A binder to this site on SdhE, an FAD assembly factor from Thorsellia, faces a mixed chemical problem. Acidic, basic and aliphatic side chains lie close together on helices and their adjoining loops, so covering the nonpolar surface also means approaching charges of both signs.

The target sequence is: MTTHTNDNPLTPDQRARVKWACRRGMKELDLALMPFFDYEYDDLSYDEQVDFIRLLEHPDPDLFNWLMNKGLPQDEALQATIELIQNKNKQRGAVPYA

The starting binder, a nanobody, is: QVQLVESGGGLVQAGGSLRLSCAASGRTSSVYAIGWFRQAQGKEREFVATIYSRTLYTYYTNSVKGRFTISRDDATNTVYLQMNSLKPEDTAIYYCAARVGDSGSGLDKQIFYDYWGQGTQVTVSS

Modelled complex:
Amino acid sequence: MTTHTNDNPLTPDQRARVKWACRRGMKELDLALMPFFDYEYDDLSYDEQVDFIRLLEHPDPDLFNWLMNKGLPQDEALQATIELIQNKNKQRGAVPYA
Amino acid sequence: QVQLVESGGGLVQAGGSLRLSCAASGRTSSVYAIGWFRQAQGKEREFVATIYSRTLYTYYTNSVKGRFTISRDDATNTVYLQMNSLKPEDTAIYYCAARVGDSGSGLDKQIFYDYWGQGTQVTVSS
């Protein structure tokens, strides 16, 4: 294997940048993504963390449609990531976010 | 379409450093990731490092981890590969490549990169 399987944890600079990427400037997206990152990200498996970071690379219309159940990504791992975000957010409820 | 131009290659002694640049132009707003691959004489092209466009998340092949650093300047659409502690086995033509879609999780798979530069030679002498 030429690849290291553990690139966790994020450095402080990387964490700040990923958090910045969670803030989309739309209420619906900010409420879904920012608390999920703040409260759930560190407890995810490595594969789940990589998939979340990969999800953040997608444009706002895609994220909005997927998180508001107006469509699904074609990629099965991204589908699982959307479901994970929704499930964790539902279980946790509303929390403050920065 | 996306155009990629590499620069910064050259001859350097073992233990030395070089910084490669990949300047991207064209429809760069659709670029999902930019990566570096390399091909040594008589070998298959291999993955080196990649960086995501929005999160700036970086991923490296094990043989360069700790020695190479990939970074991005959003203002100039330029990706850099800082190569420190160079070894003769790092000798290769280095290619930058751009991925404009999310065809899967494989950041290290050259099949997922849609646009390629012409390459820049890096030679590390012992």

All structures and outcomes here come from computation, and no affinity has been measured. Residues are numbered sequentially along each chain, without an antibody numbering scheme. Each trial alters the parent sequence, meaning the best design so far, and its changes are carried forward only where stated.

In the starting model, the binder's CDR2 lies against target I53 and E57, with binder S53, R54 and T55 making backbone hydrogen bonds to the glutamate. Binder Y32 in CDR1 rests on target E57 and H58, while D102 in CDR3 forms a salt bridge with target R54.

The first trial, Y32→F + Y57→R + D102→E + S105→D, is predicted to be severely damaging. In the parent sequence, binder Y57 covers target L10 and I53, and binder D102 and S105 both engage target R54. Placing a charge on the aliphatic patch could be costly, as could altering the arginine's partners, but the variant cannot be placed reliably and no single change can be blamed.

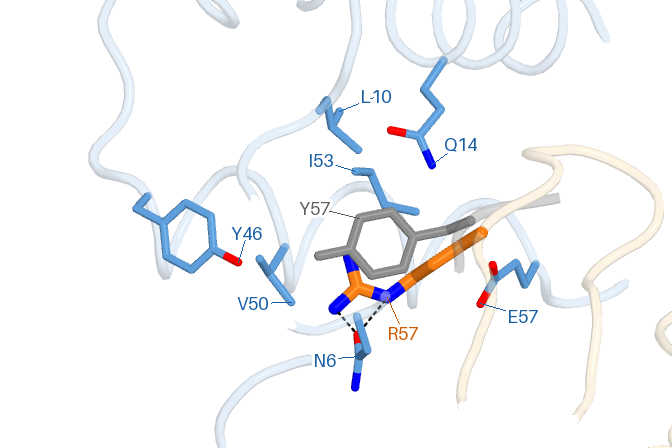
Y57→R is shown with the old side chain in gray, the new one in orange, and target residues including L10, V50 and I53 in blue. These views use one predicted model apiece and draw its polar contacts as dashes; a bond that most other predictions lack is treated as absent in the text.

T55→D + L56→Q is expected to reduce affinity sharply. Binder T55 lies against target I53 and L56 while hydrogen bonding to target E57, and binder L56 leans on target R17. The variant has no dependable modelled position, though a reasonable inference is that an aspartate would repel the glutamate to which the threonine bonds.

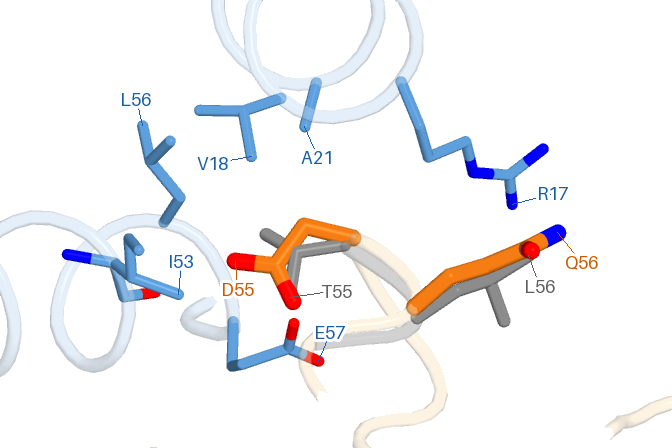
T55→D + L56→Q is overlaid on the earlier pose, near target R17, I53, L56 and E57.

S105→R is predicted to strengthen binding. The CDR3 serine offers just a hydrogen bond to target R54, whereas the arginine extends along target V50 and R54 and forms salt bridges with target D47 and D51. These acids sit about one helical turn apart, where a long cationic side chain can reach both, and that gain apparently outweighs the nearby positive charge of target R54. The variant becomes the parent sequence.

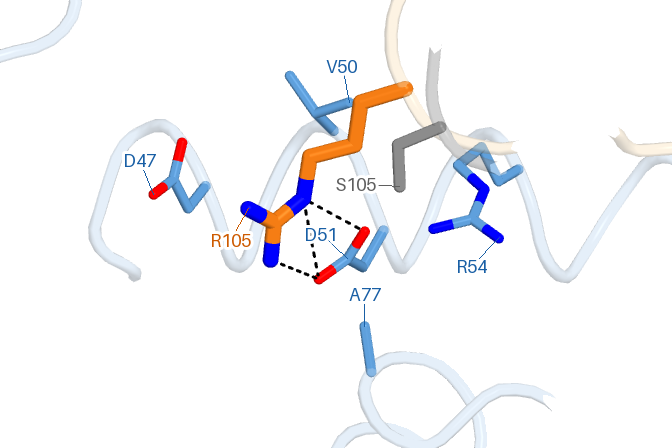
S105→R is shown with target D47, V50, D51 and R54.

With L56→P + Y59→R, the result is computed to be highly unfavorable. The changes remove the binder leucine that meets target R17 and a tyrosine that only grazes target N8 and Y46. Proline restricts the backbone and might distort CDR2, but without a trustworthy model of the variant this remains conjecture.

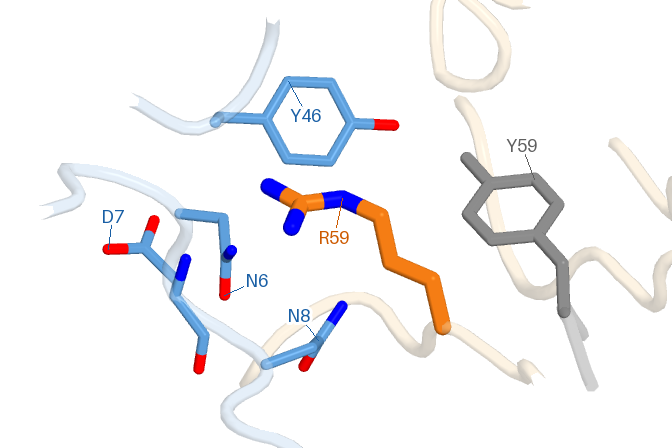
Y59→R appears beside target N6, D7, N8 and Y46.

Y32→N + T55→S + Y57→N + R105→K is predicted to destabilize the complex greatly. Smaller side chains replace binder Y32 at target E57 and H58, binder T55 at target A21, I53 and L56, and binder Y57 at target L10 and I53. Lysine retains the charge of binder R105 but lacks its broad guanidinium group. The new contacts are uncertain, and a cumulative loss of fit is one possible reading.

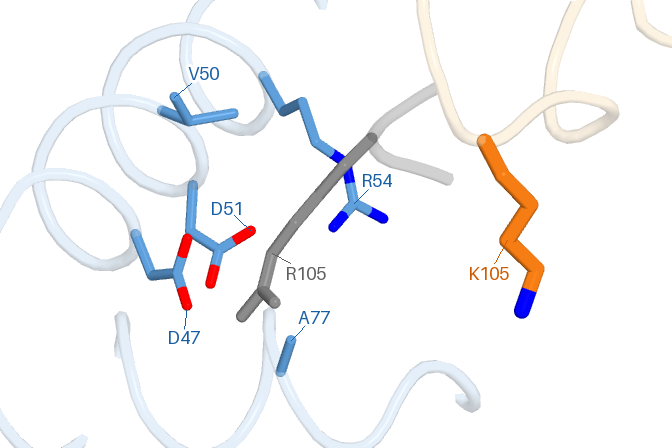
R105→K is superimposed on the earlier pose, with target D47, D51 and R54.

The pair Y52→L + G104→A is expected to reduce affinity. Binder Y52 touches both target I53 and E57, whereas leucine reaches only the glutamate. In CDR3, alanine remains as peripheral as glycine, brushing target R54 and now D75. Lost cover over the isoleucine is the more visible explanation, although the changes are not tested separately.

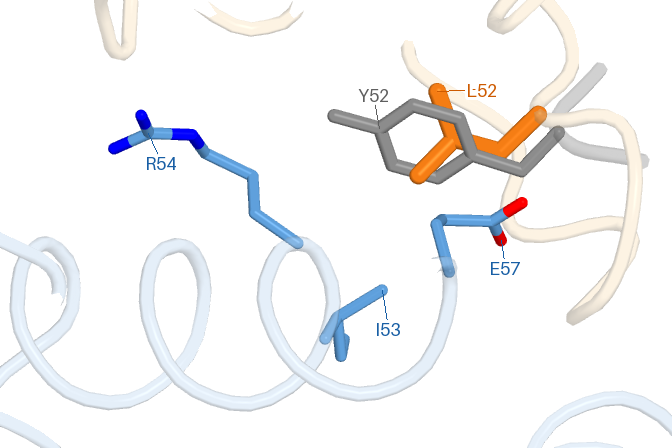
Y52→L is drawn against target I53, R54 and E57.

For R54→G + T55→N + L56→P + R105→K, the prediction is much weaker binding. The CDR2 changes rewrite the stretch that hydrogen bonds to target E57 and rests on target R17, while the lysine alters the partner of target D47 and D51. No reliable arrangement emerges. Flexible glycine and constrained proline may together disfavor the loop shape that those hydrogen bonds require.

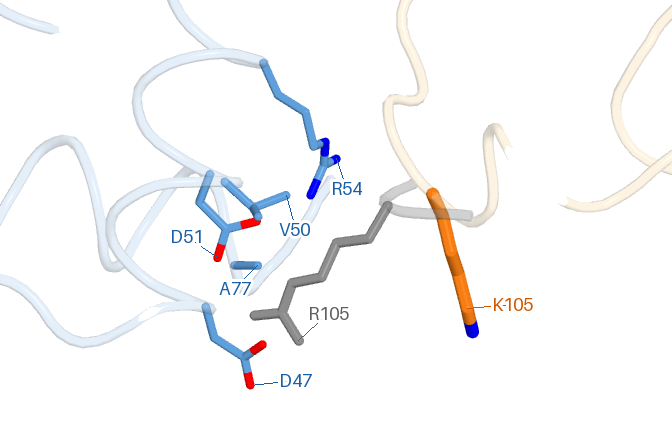
R105→K is laid onto the earlier pose among target D47, V50, D51 and R54.

Y32→K + Y52→F is predicted to be strongly advantageous. Binder K32 keeps contact with target E57 and H58, though the tyrosine's hydrogen bond to the histidine goes. Binder F52 retains target I53 and E57 and adds target R54, and elsewhere binder L107 settles onto target V50. Lysine may complement the glutamate's charge, although no salt bridge is modelled, and phenylalanine preserves the ring without a hydroxyl to desolvate. These modest shifts do not fully explain so large a gain. Both changes enter the parent sequence.

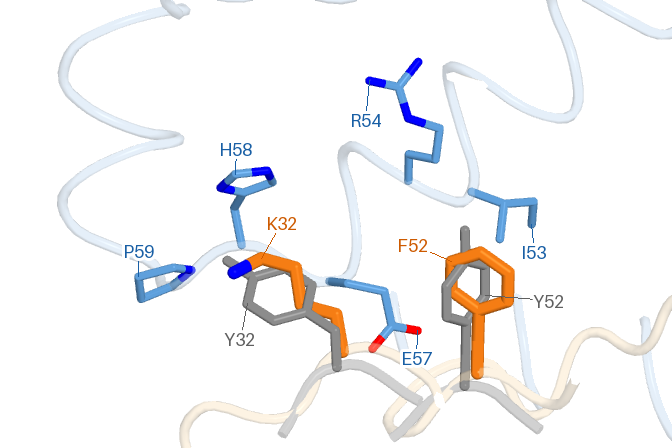
Y32→K + Y52→F is shown with target I53, R54, E57 and H58.

The combination T55→V + L56→G + Y57→F + D102→F is computed to be unfavorable. Valine keeps the backbone hydrogen bond to target E57 but lacks the threonine hydroxyl that also bonds there, and glycine largely lets go of target R17. Binder F57 trades a hydrogen bond to target N8 for contact with target V50, while F102 forfeits the salt bridge to target R54 and the hydrogen bond to target H58. New backbone hydrogen bonds, including those to target D7, N8 and D75, seem insufficient compensation.

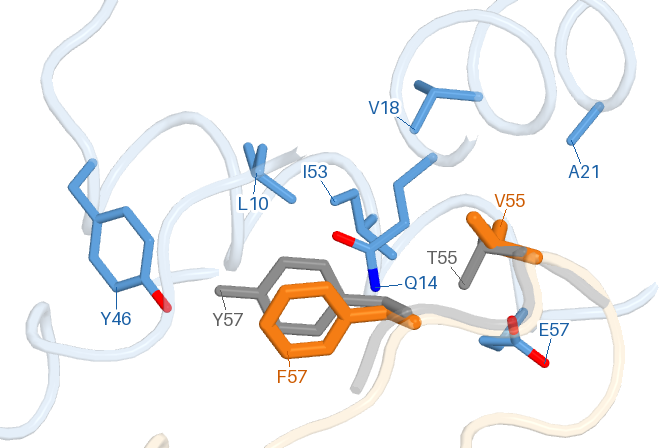
T55→V + Y57→F is viewed with target L10, V18, I53 and E57.

On its own, G104→S is predicted to weaken binding. The glycine's backbone hydrogen bond to target R54 disappears, leaving the serine scarcely in contact, and neighboring binder R105 loses its salt bridge to target D47. In this parent sequence, even a small side chain appears to shift CDR3 away from its partners.

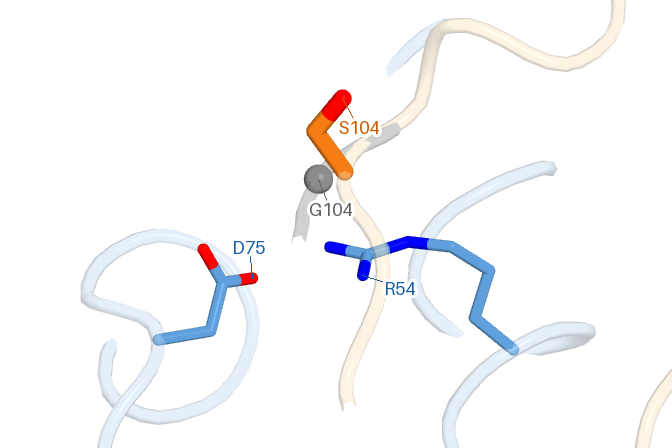
G104→S is shown near target R54 and D75.

A large loss of affinity is expected from K32→F + T55→V + D102→F + L107→Y. The changes remove the binder's positive charge near target E57, its hydroxyl bonded to that glutamate, and its carboxylate paired with target R54. They also enlarge the side chain over target V50. The variant's placement is unresolved, but leaving target charges without polar partners is a plausible cost.

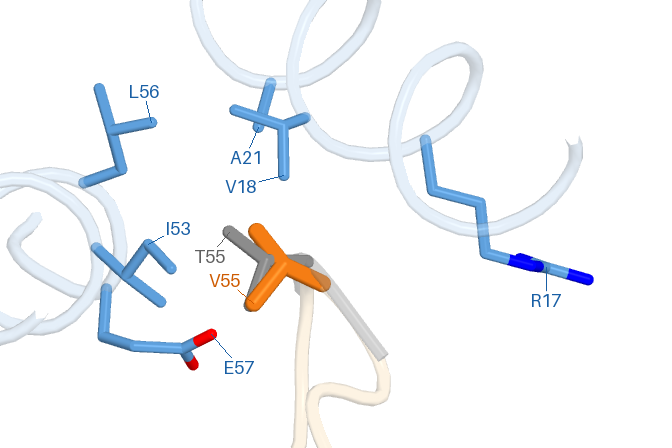
T55→V appears among target R17, V18, I53, L56 and E57.

D102→F + G104→S is predicted to destabilize the complex. Binder F102 lies against target R54 and E57 and makes a backbone hydrogen bond to the arginine, but gives up the salt bridge and the link to target H58. Binder S104 again loses the glycine's hydrogen bond, and binder L107 leaves target V50. Since the serine is unfavorable alone, the phenylalanine's share is unclear.

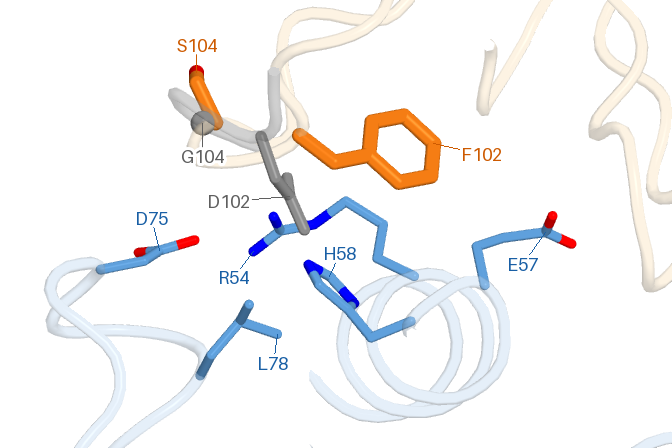
D102→F + G104→S is drawn with target R54, E57, H58 and D75.

K32→R + S53→H + R54→Y + R105→E is predicted to be damaging. Binder R32 preserves the lysine's contacts, and binder H53 makes a backbone hydrogen bond to target E57. Binder Y54 keeps its backbone bonds, meets target W20 and removes a positive charge near target R24. In CDR3, however, E105 abandons the salt bridges to target D47 and D51 and puts a negative charge beside the latter, while binder D102 loses its bonds to target R54 and H58. The charge reversal probably outweighs any benefit in CDR2.

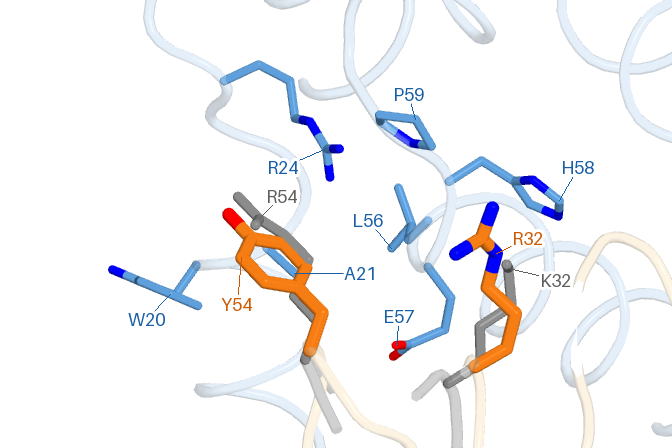
K32→R + R54→Y is shown with target W20, A21, R24, E57 and H58.

D102→F + L107→F is computed to be very unfavorable. Binder F107 stays on target V50, as the leucine does. Binder F102 still touches target R54 and H58, but a backbone hydrogen bond replaces the aspartate's polar interactions, and binder R54 loses its backbone bond to target R17. Loss of the carboxylate is a likely contributor, though the contacts do not account for the size of the decline.

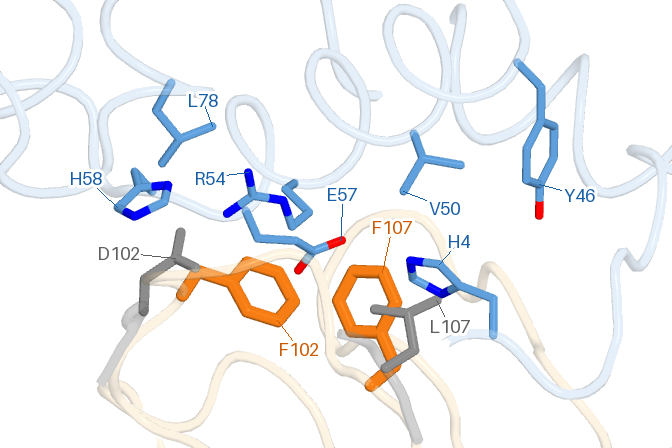
D102→F + L107→F is viewed beside target H4, V50, R54 and H58.

Y57→F + G101→I + G104→S + L107→F is expected to enhance affinity. Binder F57 gives up the hydrogen bond to target N8 and adds target V50 to its contacts with L10 and I53, a patch suited to a nonpolar ring. Binder F107 spans target V50 and H4. The target's N-terminal segment also gains other partners, with H4 meeting binder Y59 and D108, and M1 meeting binder R105. Binder I101, like the glycine, has no persistent target contact. Here binder S104 keeps the backbone hydrogen bond to target R54, suggesting that its effect depends on the surrounding loop. The credit cannot be divided, and the whole set passes into the parent sequence.

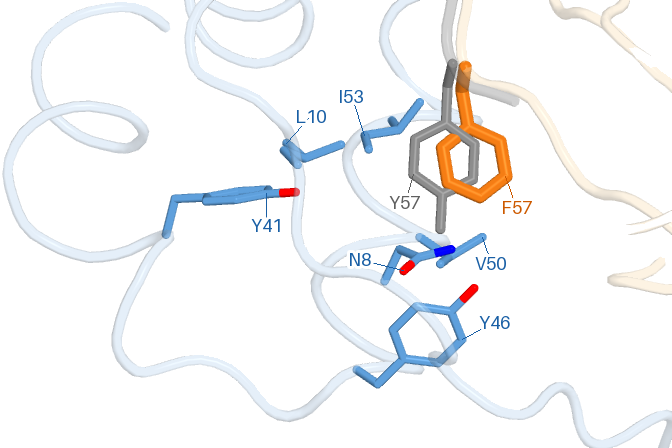
Y57→F is shown among target N8, L10, Y46, V50 and I53.

Y59→H + S104→Q is predicted to weaken binding. Binder Y59 rests against target H4, whereas the histidine merely skims target Y46. Binder Q104 retains the backbone hydrogen bond to target R54. Binder F107 and D108 also lose target H4, and binder R105 loses target M1, so the tyrosine may help hold the N-terminal segment in place, although a contribution from the glutamine cannot be excluded.

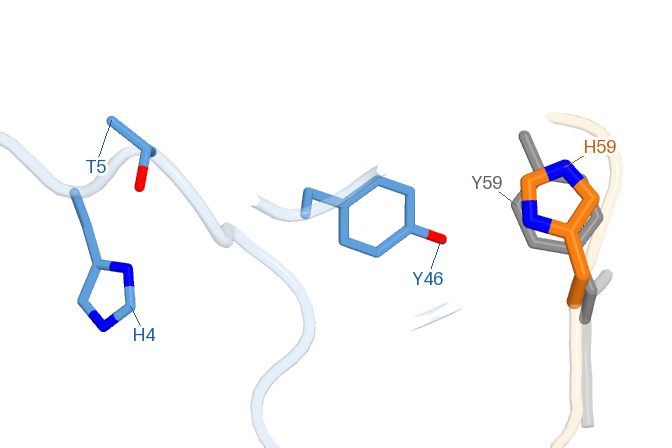
Y59→H is drawn with target H4, T5 and Y46.

The best design overall comes from the fifteenth trial and is predicted to bind much more strongly than the starting nanobody. It carries Y32→K + Y52→F + Y57→F + G101→I + G104→S + S105→R + L107→F.

Its sequence is: QVQLVESGGGLVQAGGSLRLSCAASGRTSSVKAIGWFRQAQGKEREFVATIFSRTLFTYYTNSVKGRFTISRDDATNTVYLQMNSLKPEDTAIYYCAARVIDSSRGFDKQIFYDYWGQGTQVTVSS

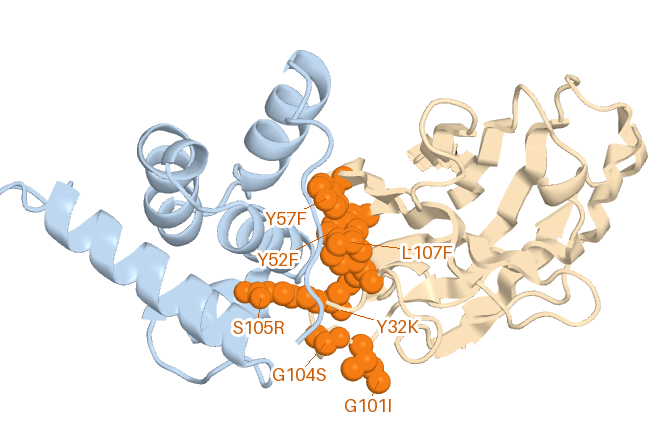
The whole final complex has the target in pale blue, the binder in pale orange, and side chains that differ from the start as orange spheres.

The predictions favor a binder that covers this target's aliphatic patch while supplying partners for the charges around it. Phenylalanines at binder positions 52, 57 and 107 together cover target L10, V50 and I53. Binder residues 53 to 55 hold target E57 through backbone hydrogen bonds and the T55 hydroxyl, with binder K32 alongside and binder L56 against target R17. In CDR3, the favored residues are aspartate at 102, facing target R54 and H58, and arginine at 105, facing target D47 and D51. That arginine is the only gain isolated as a single change. Binder Y59, F107 and D108 extend the interface to target H4.

The predictions argue against acidic residues at binder positions 55 and 105, phenylalanine at 102, proline or glycine at 56, and loss of the rings at 52 and 57, though this evidence comes from combined changes. At binder position 104, they favor keeping the backbone hydrogen bond to target R54, which serine does in only some sequence contexts.